# Nanobody variants against a Romboutsia helix-turn-helix protein

Target, the helix-turn-helix protein from Romboutsia: MGLRILKSKRALFGLTQVKVANMMGMNTKTYNLKENGRVDFSLEEVVKISKVLNLNIKEVNEIFLNLDIEN

Starting nanobody, numbered sequentially along its chain: QVQLQESGGGLVQAGDSLRLSCTTSGSGFSILASGWFRQAPGEEREFGASIQWTGNLYYADSVKGRFTISRDNAKNTVYLQMNSLKAEDTAVYYCAADIIYASSGTASELYWGQGTQVTVSS

Structure prediction before any mutation:
């Protein structure tokens, strides 16, 4: 699942879920549920996490959208 | 086109040391962070260690004190020194790097190597 990409990128930068949740303006439990796929990210949250983790459009699609686009 | 190539894996006995290397090739890029993940059979890929472009180091608790990450910027190479290896360290070790191309502005993308097998016999 694309959320493994999100988790890996967060871990690579040494960011805890607590820290990312704070940067996102959400409590840690909510962030944990979203990162584990129990609760969806809203579109606004997708934009925000993409800035936090420097995600490009390809990664945003792989993690969140899964659109069938020809590369 | 960026490519990551791991080397240094193999079969060793418990208590031994190994050093893994990961070289990033290509042009027109900068590395924001590099690191090592590992995946044991039947397990999810897990974080091991990382090094930021700033020099900051991060380690998973399971390897802290035994593994050391370092880099050689002139060679675009990141190393994982693994000491006091245990059977539970047996896994495929993947190099990862967060790469930014000059043409992309501030956006970056995570790249992976093909993996190198480390097997620790008891």
């Amino acid at each position: 699942m694309g959320l493994r990409i999100l988790k890996s990128k967060r871990a690579l930068f040494g960011l805890t879920q607590v820290k990312v949740a704070n940067m996102m303006g959400m409590n840690t439990k909510t962030y944990n549920l979203k990162e584990n796929g129990r609760v969806d990210f809203s579109l606004e949250e997708v934009v925000k996490i993409s800035k936090v983790l420097n995600l490009n459009i390809k990664e945003v699609n792989e993690i969140f959208l899964n659109l069938d686009i020809e590369n | 086109q960026v490519q990551l190539q791991e080397s240094g894996g193999g079969l060793v006995q418990a208590g031994d040391s190994l050093r893994l290397s990961c070289t990033t090739s290509g042009s027109g890029f900068s590395i924001l962070a590099s690191g090592w993940f590992r995946q044991a059979p039947g397990e999810e890929r897990e974080f091991g260690a990382s090094i930021q472009w700033t020099g900051n180091l991060y380690y998973a608790d399971s390897v802290k004190g035994r593994f050391t990450i370092s880099r050689d910027n002139a060679k675009n190479t990141v190393y994982l020194q693994m000491n006091s290896l245990k059977a539970e360290d047996t896994a495929v070790y993947y190099c990862a790097a967060d790469i930014i191309y000059a043409s992309s502005g501030t956006a970056s993308e995570l790249y992976w190597g093909q993996g190198t097998q480390v097997t620790v016999s008891s």

All structures and outcomes here come from computed predictions, with no affinity measured.

## Variant 1

Does changing the binder's Ala96 to Met and Glu109 to Gln raise predicted binding? It doesn't; it lowers it, and the starting design remains the reference.

Both positions lie in CDR3. Ala96 grazes the target's Leu12, while Glu109 forms a salt bridge with target Lys58, hydrogen-bonds to Asn56 and rests against Glu59. The variant cannot be placed reliably, so its contacts are unknown. Added bulk at 96 or lost charge at 109 could be responsible.

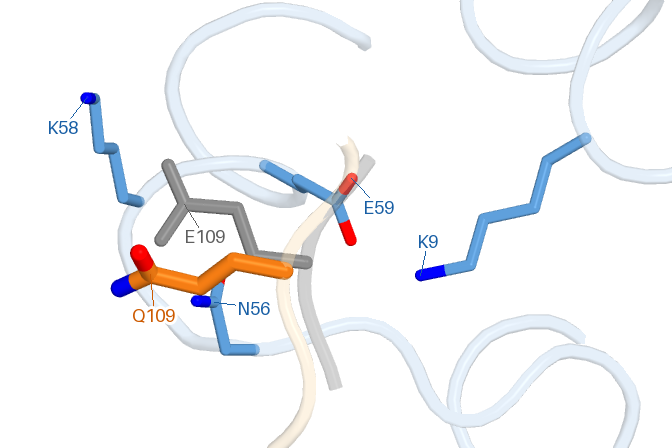
Glu109 to Gln, overlaid on the reference pose near target Lys9, Asn56, Lys58 and Glu59, with the old side chain gray, the new one orange and target residues blue. The close-ups each come from a single predicted structure, whose polar contacts are dashed; the description keeps to bonds found in a majority of the models.

## Variant 2

How does Asp98 to Glu with Thr106 to Leu compare with the reference in predicted affinity? It falls short.

In CDR3, Asp98 pairs with the target's positive Lys9 and touches Phe13, and Thr106 brushes target Asn54. No dependable complex emerges. Glutamate keeps the charge but reaches farther, which may misalign the salt bridge, although Leu106 could also be at fault.

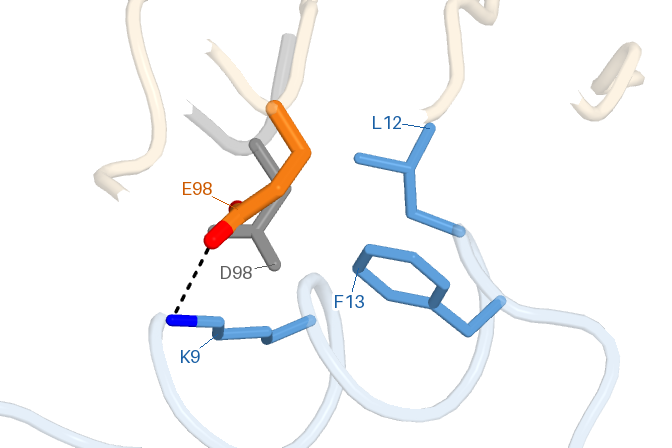
Asp98 to Glu beside target Lys9, Leu12 and Phe13.

## Variant 3

Would Gly35 to Ile with Glu109 to Gln hurt binding? Yes, predicted binding suffers.

Gly35 in CDR1 lies just within reach of the target's Leu12, where a branched side chain may not fit. Gln109 again removes the charge facing target Lys58. With the binding position uncertain, the two effects cannot be separated.

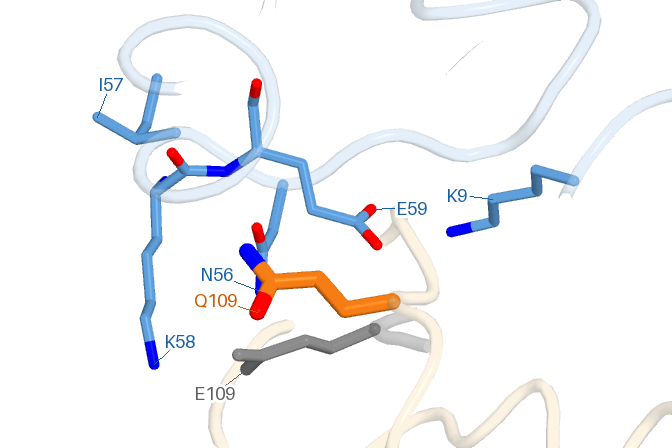
Glu109 to Gln, overlaid on the reference pose near target Asn56, Lys58 and Glu59.

## Variant 4

Does Ala97 to Gly with Glu109 to Asp make a weaker or stronger partner? Weaker, the prediction suggests.

Ala97 in CDR3 only skims the target's Leu12, and glycine may loosen the loop's base. Aspartate preserves the negative charge at 109 but may be too short to reach target Lys58. Neither idea can be checked, since the variant has no trustworthy placement.

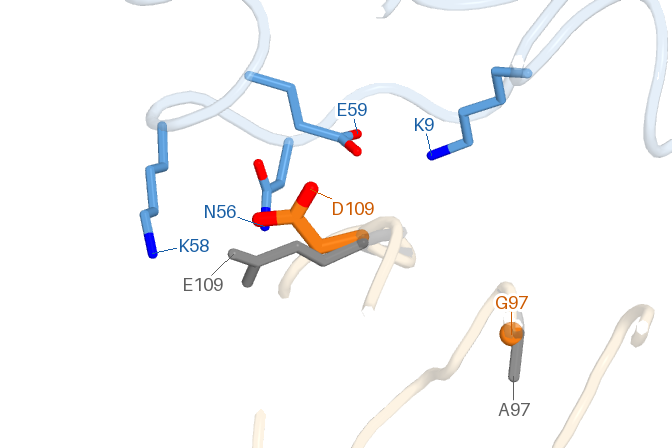
Glu109 to Asp and Ala97 to Gly, overlaid on the reference pose near target Lys9, Asn56, Lys58 and Glu59.

## Variant 5

Do Ser50 to Met and Ser108 to Thr raise predicted binding? They don't; they lower it.

Ser50 in CDR2 sits against the target's Leu12 and hydrogen-bonds to its backbone. Ser108 in CDR3 hydrogen-bonds to target Lys9 and Asn54. The new arrangement is unresolved, but threonine keeps a hydroxyl whereas methionine loses it and adds bulk, making Met50 the likelier cause.

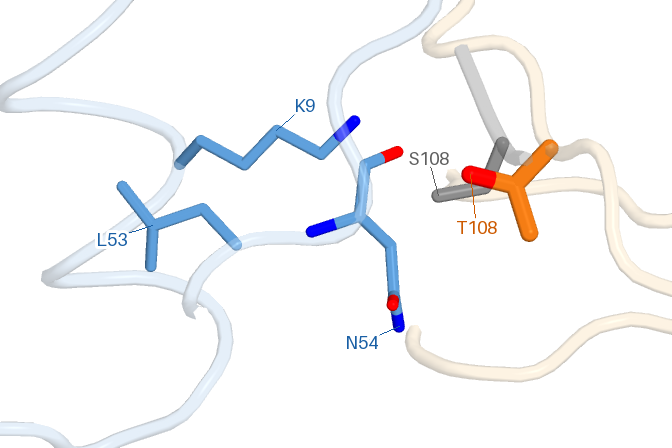
Ser108 to Thr, overlaid on the reference pose near target Lys9, Leu53 and Asn54.

## Variant 6

How does Tyr58 to Asn with Leu110 to Val compare with the reference? Its predicted affinity is lower.

Tyr58 in CDR2 covers the target's Phe13 and Gly14, and Leu110 in CDR3 hydrogen-bonds through its backbone to target Glu59. The variant finds no convincing position. Asparagine offers less covering surface, and valine's branching near the backbone might disturb that bond.

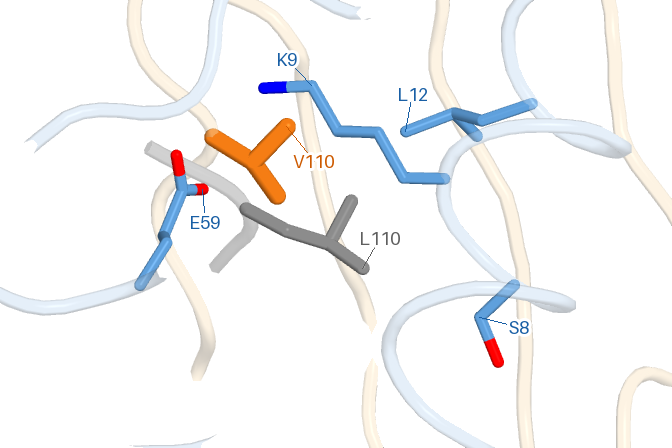
Leu110 to Val beside target Ser8, Lys9, Leu12 and Glu59.

## Variant 7

Would Ser104 to Gln with Ala107 to Gly hurt binding? No, the pair is predicted to help greatly, and this variant becomes the reference.

Both are in CDR3, where position 104 makes no lasting target contact before or after. Ala107 rests on the target's Asn56, whereas Gly107 lightly touches Asn54, Leu55 and Asn56. Glycine's flexibility may let the binder settle along this target loop, though Gln104 could contribute indirectly.

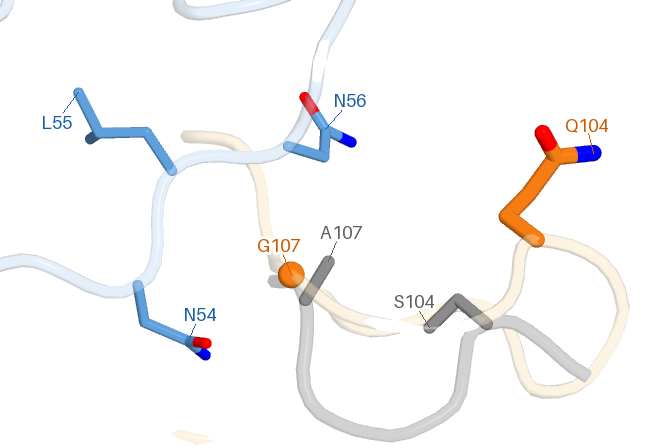
Ala107 to Gly and Ser104 to Gln near target Asn54, Leu55 and Asn56.

## Variant 8

Does Gly107 to Val with Glu109 to Leu make a weaker or stronger partner? Much weaker, by prediction.

The model loses any clear binding position. Valine plausibly crowds the target loop from Asn54 to Asn56, and leucine cannot form the salt bridge with target Lys58. Both put hydrophobic groups against a largely polar surface.

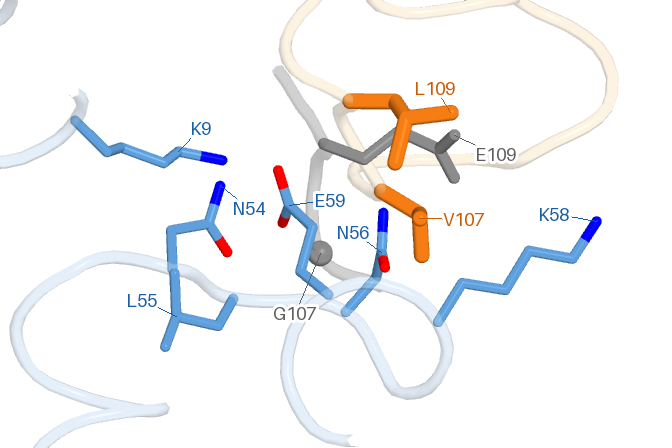
Glu109 to Leu and Gly107 to Val near target Asn54, Asn56, Lys58 and Glu59.

## Variant 9

Do Tyr101 to Leu and Ala102 to Pro raise predicted binding? They do, and both carry forward into the new reference.

Neither CDR3 position holds a steady target contact, before or after. Nearby, the binder's Asp98 now lies snugly against target Lys9, its salt-bridge partner. Proline may stiffen the loop in a useful shape, but the contacts do not show which mutation matters.

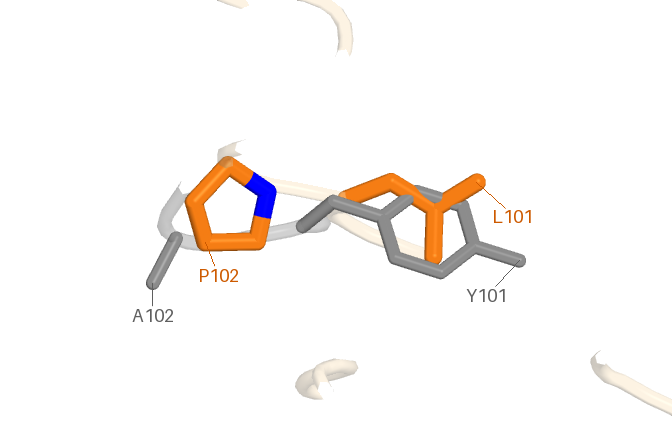
Tyr101 to Leu and Ala102 to Pro, with no target residue close enough to draw.

## Variant 10

How does Leu32 to Lys with Ser108 to Thr compare in predicted affinity? It matches the reference closely and is not adopted.

Lys32 in CDR1 touches the target's Phe13 as leucine does, presumably through its hydrocarbon stem. Thr108 keeps serine's hydrogen bonds to target Lys9 and the backbone of Asn54 and Asn56, losing only that to the Asn54 side chain. The binder's framework Phe37 shifts from target Ala11 to Leu12. This tolerance of threonine strengthens the suspicion of Met50 in variant 5.

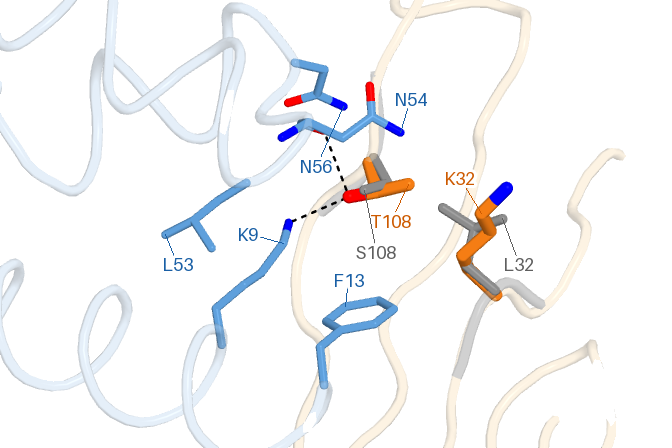
Ser108 to Thr and Leu32 to Lys near target Lys9, Phe13, Asn54 and Asn56.

## Variant 11

Would Ala33 to Phe with Asp98 to Glu hurt binding? Yes, predicted binding suffers badly.

Ala33 in CDR1 nestles against the target's Leu12 and Phe13, probably leaving little room for a ring. Asp98 pairs with target Lys9 but also lies near the negative Glu59, so a longer acid might worsen repulsion. The complex is too uncertain to test either explanation.

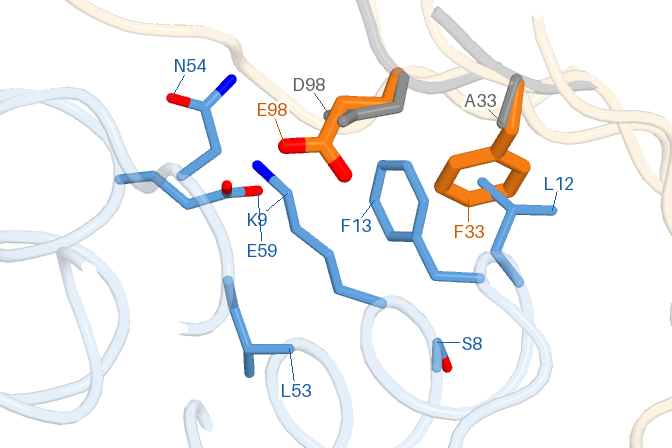
Asp98 to Glu and Ala33 to Phe, overlaid on the reference pose near target Lys9, Leu12, Phe13 and Glu59.

## Variant 12

Does Gln52 to Trp with Ser108 to Met make a weaker or stronger partner? Far weaker, the model indicates.

In the reference, Gln52 of CDR2 hydrogen-bonds to the backbone of target Leu12 and leans on Phe13. Tryptophan may be too large there, and Met108 lacks the hydroxyl that serine and threonine offer to target Lys9. No reliable placement remains.

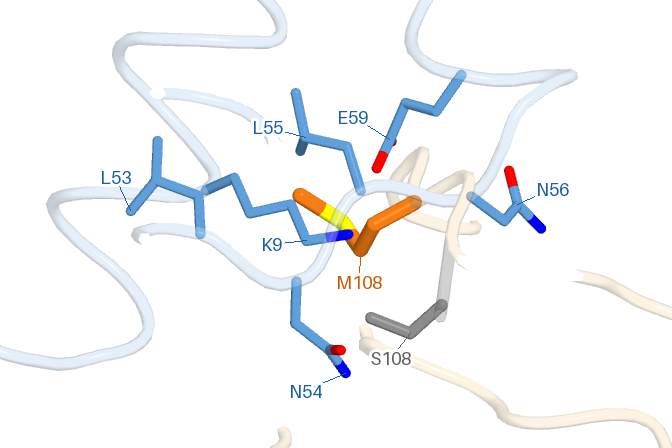
Ser108 to Met, overlaid on the reference pose near target Lys9, Asn54 and Asn56.

## Variant 13

Do Ser34 to Phe and Gln52 to Glu raise predicted binding? They don't; it drops sharply.

Ser34 in CDR1 only grazes the target's Leu12, and a ring could disrupt the surrounding fit. Glu52 keeps glutamine's shape but cannot ordinarily donate a hydrogen bond to that leucine's backbone carbonyl. Both explanations are tentative because the variant's position is unresolved.

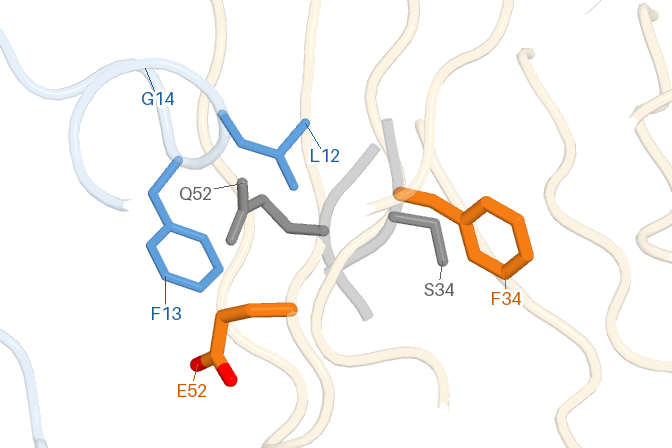
Gln52 to Glu and Ser34 to Phe near target Leu12, Phe13 and Gly14.

## Variant 14

How does Tyr58 to Asn with Glu109 to Tyr compare in predicted affinity? It falls far short of the reference.

Asn58 still touches the target's Gly14 but loses Phe13. Tyr109 stays against target Lys58 and Glu59 and hydrogen-bonds to Glu62, but the salt bridge is gone. The binder's Ser108 gains a backbone hydrogen bond to target Asn56 while losing its backbone bond to Lys9 and its bonds to the Asn54 backbone. The new contacts apparently cannot repay these losses.

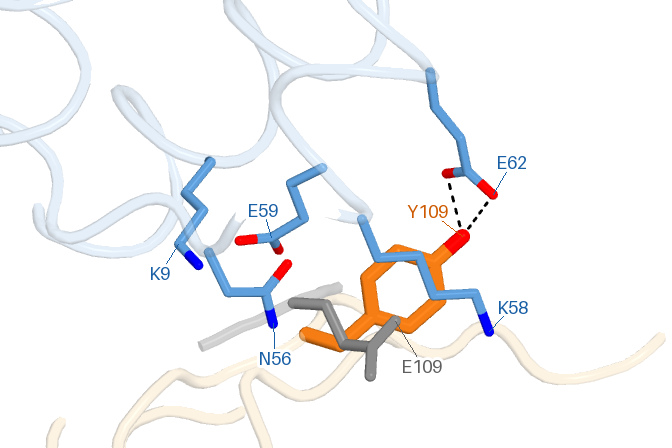
Glu109 to Tyr near target Lys9, Asn56, Lys58, Glu59 and Glu62.

## Variant 15

Would Gly107 to Pro with Ser108 to Asp hurt binding? Yes, a large loss is predicted.

Proline restricts the backbone just where it follows the target loop from Asn54 to Asn56. Asp108 might seem suited to target Lys9, but it cannot replace serine as a donor to a backbone carbonyl. Without a credible complex, neither mutation can be singled out.

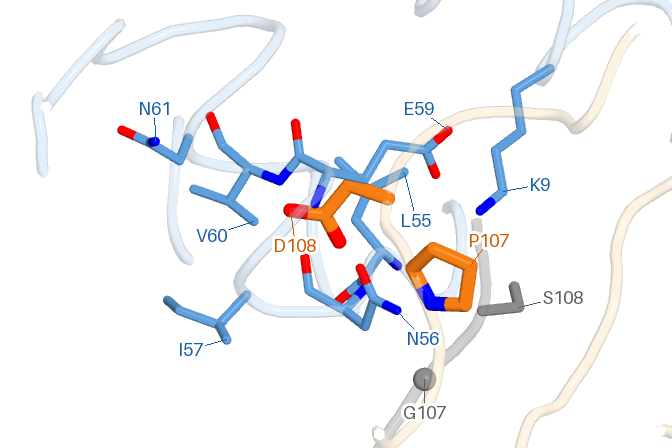
Ser108 to Asp and Gly107 to Pro, overlaid on the reference pose near target Lys9, Leu55, Asn56 and Glu59.

## Variant 16

Does Gln52 to Asp with Gly107 to Ala make a weaker or stronger partner? The prediction says much weaker, with no clear binding position.

Aspartate shortens the side chain and removes the amide that bonds to the backbone of target Leu12. Ala107 restores the methyl group facing target Asn56. The starting design docks with that alanine, so Asp52 probably contributes to the lost placement.

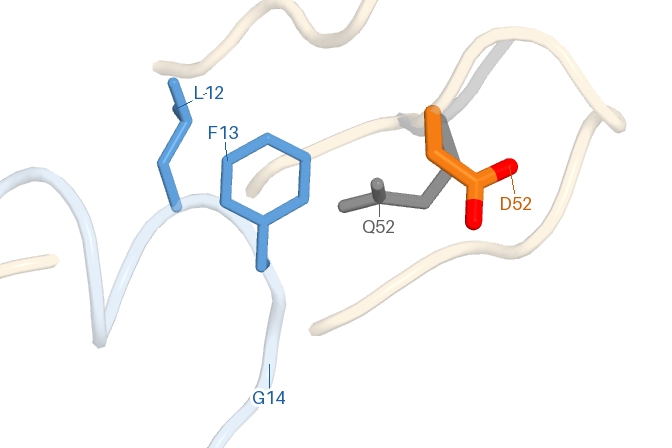
Gln52 to Asp, overlaid on the reference pose near target Leu12, Phe13 and Gly14.

## Variant 17

Do Ala96 to Thr and Ile100 to Arg raise predicted binding? They do, and both are kept.

Thr96 sits firmly against the target's Leu12, which alanine only grazes. Position 100, also in CDR3, has no steady target contact with either residue, and the binder's Leu32 loses touch with target Phe13. Threonine may fill a small gap that the methionine of variant 1 would overfill, though Arg100 could share the credit.

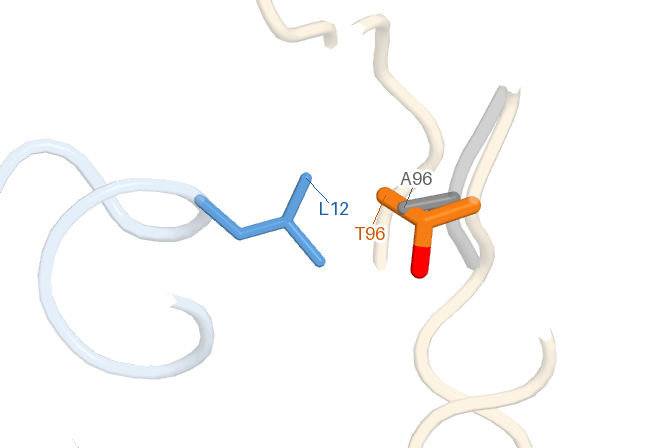
Ala96 to Thr beside target Leu12.

## What this target wants from a binder

Variant 17 is the best overall, with a confidently modelled interface and far better predicted binding than the start. It carries Thr96, Arg100, Leu101, Pro102, Gln104 and Gly107.

Final sequence: QVQLQESGGGLVQAGDSLRLSCTTSGSGFSILASGWFRQAPGEEREFGASIQWTGNLYYADSVKGRFTISRDNAKNTVYLQMNSLKAEDTAVYYCTADIRLPSQGTGSELYWGQGTQVTVSS

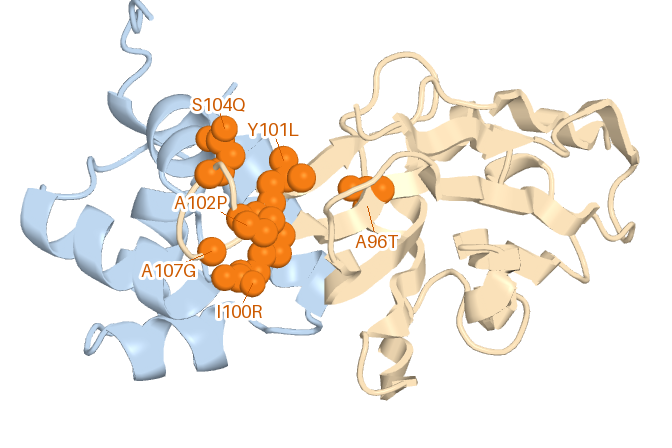
The final complex, with the target pale blue, the binder pale orange and side chains that differ from the start as orange spheres.

Around the target's helical Leu12 and Phe13, the predictions favor compact binder residues at 33, 50 and 96, with Ser50 and Gln52 hydrogen-bonding to the Leu12 backbone. Aromatics line the edges: Tyr58 covers target Phe13 and Gly14, framework Phe47 meets Ala11, and framework Phe37 and Trp112 meet Ser8.

On the polar side, they favor Asp98 opposite target Lys9 and Glu109 opposite Lys58. The binder's Gly107 and a small hydroxyl side chain at 108 suit the target loop from Asn54 to Asn56, while the Leu110 backbone bonds to target Glu59. CDR3 residues without steady contacts may also help, perhaps by shaping the loop.

The predictions disfavor added bulk at binder positions 33 to 35, 50 and 107, replacing Gln52 or Tyr58, and changing the length or charge of either acid. Every mutation comes paired with another, so these preferences for individual positions remain inferences.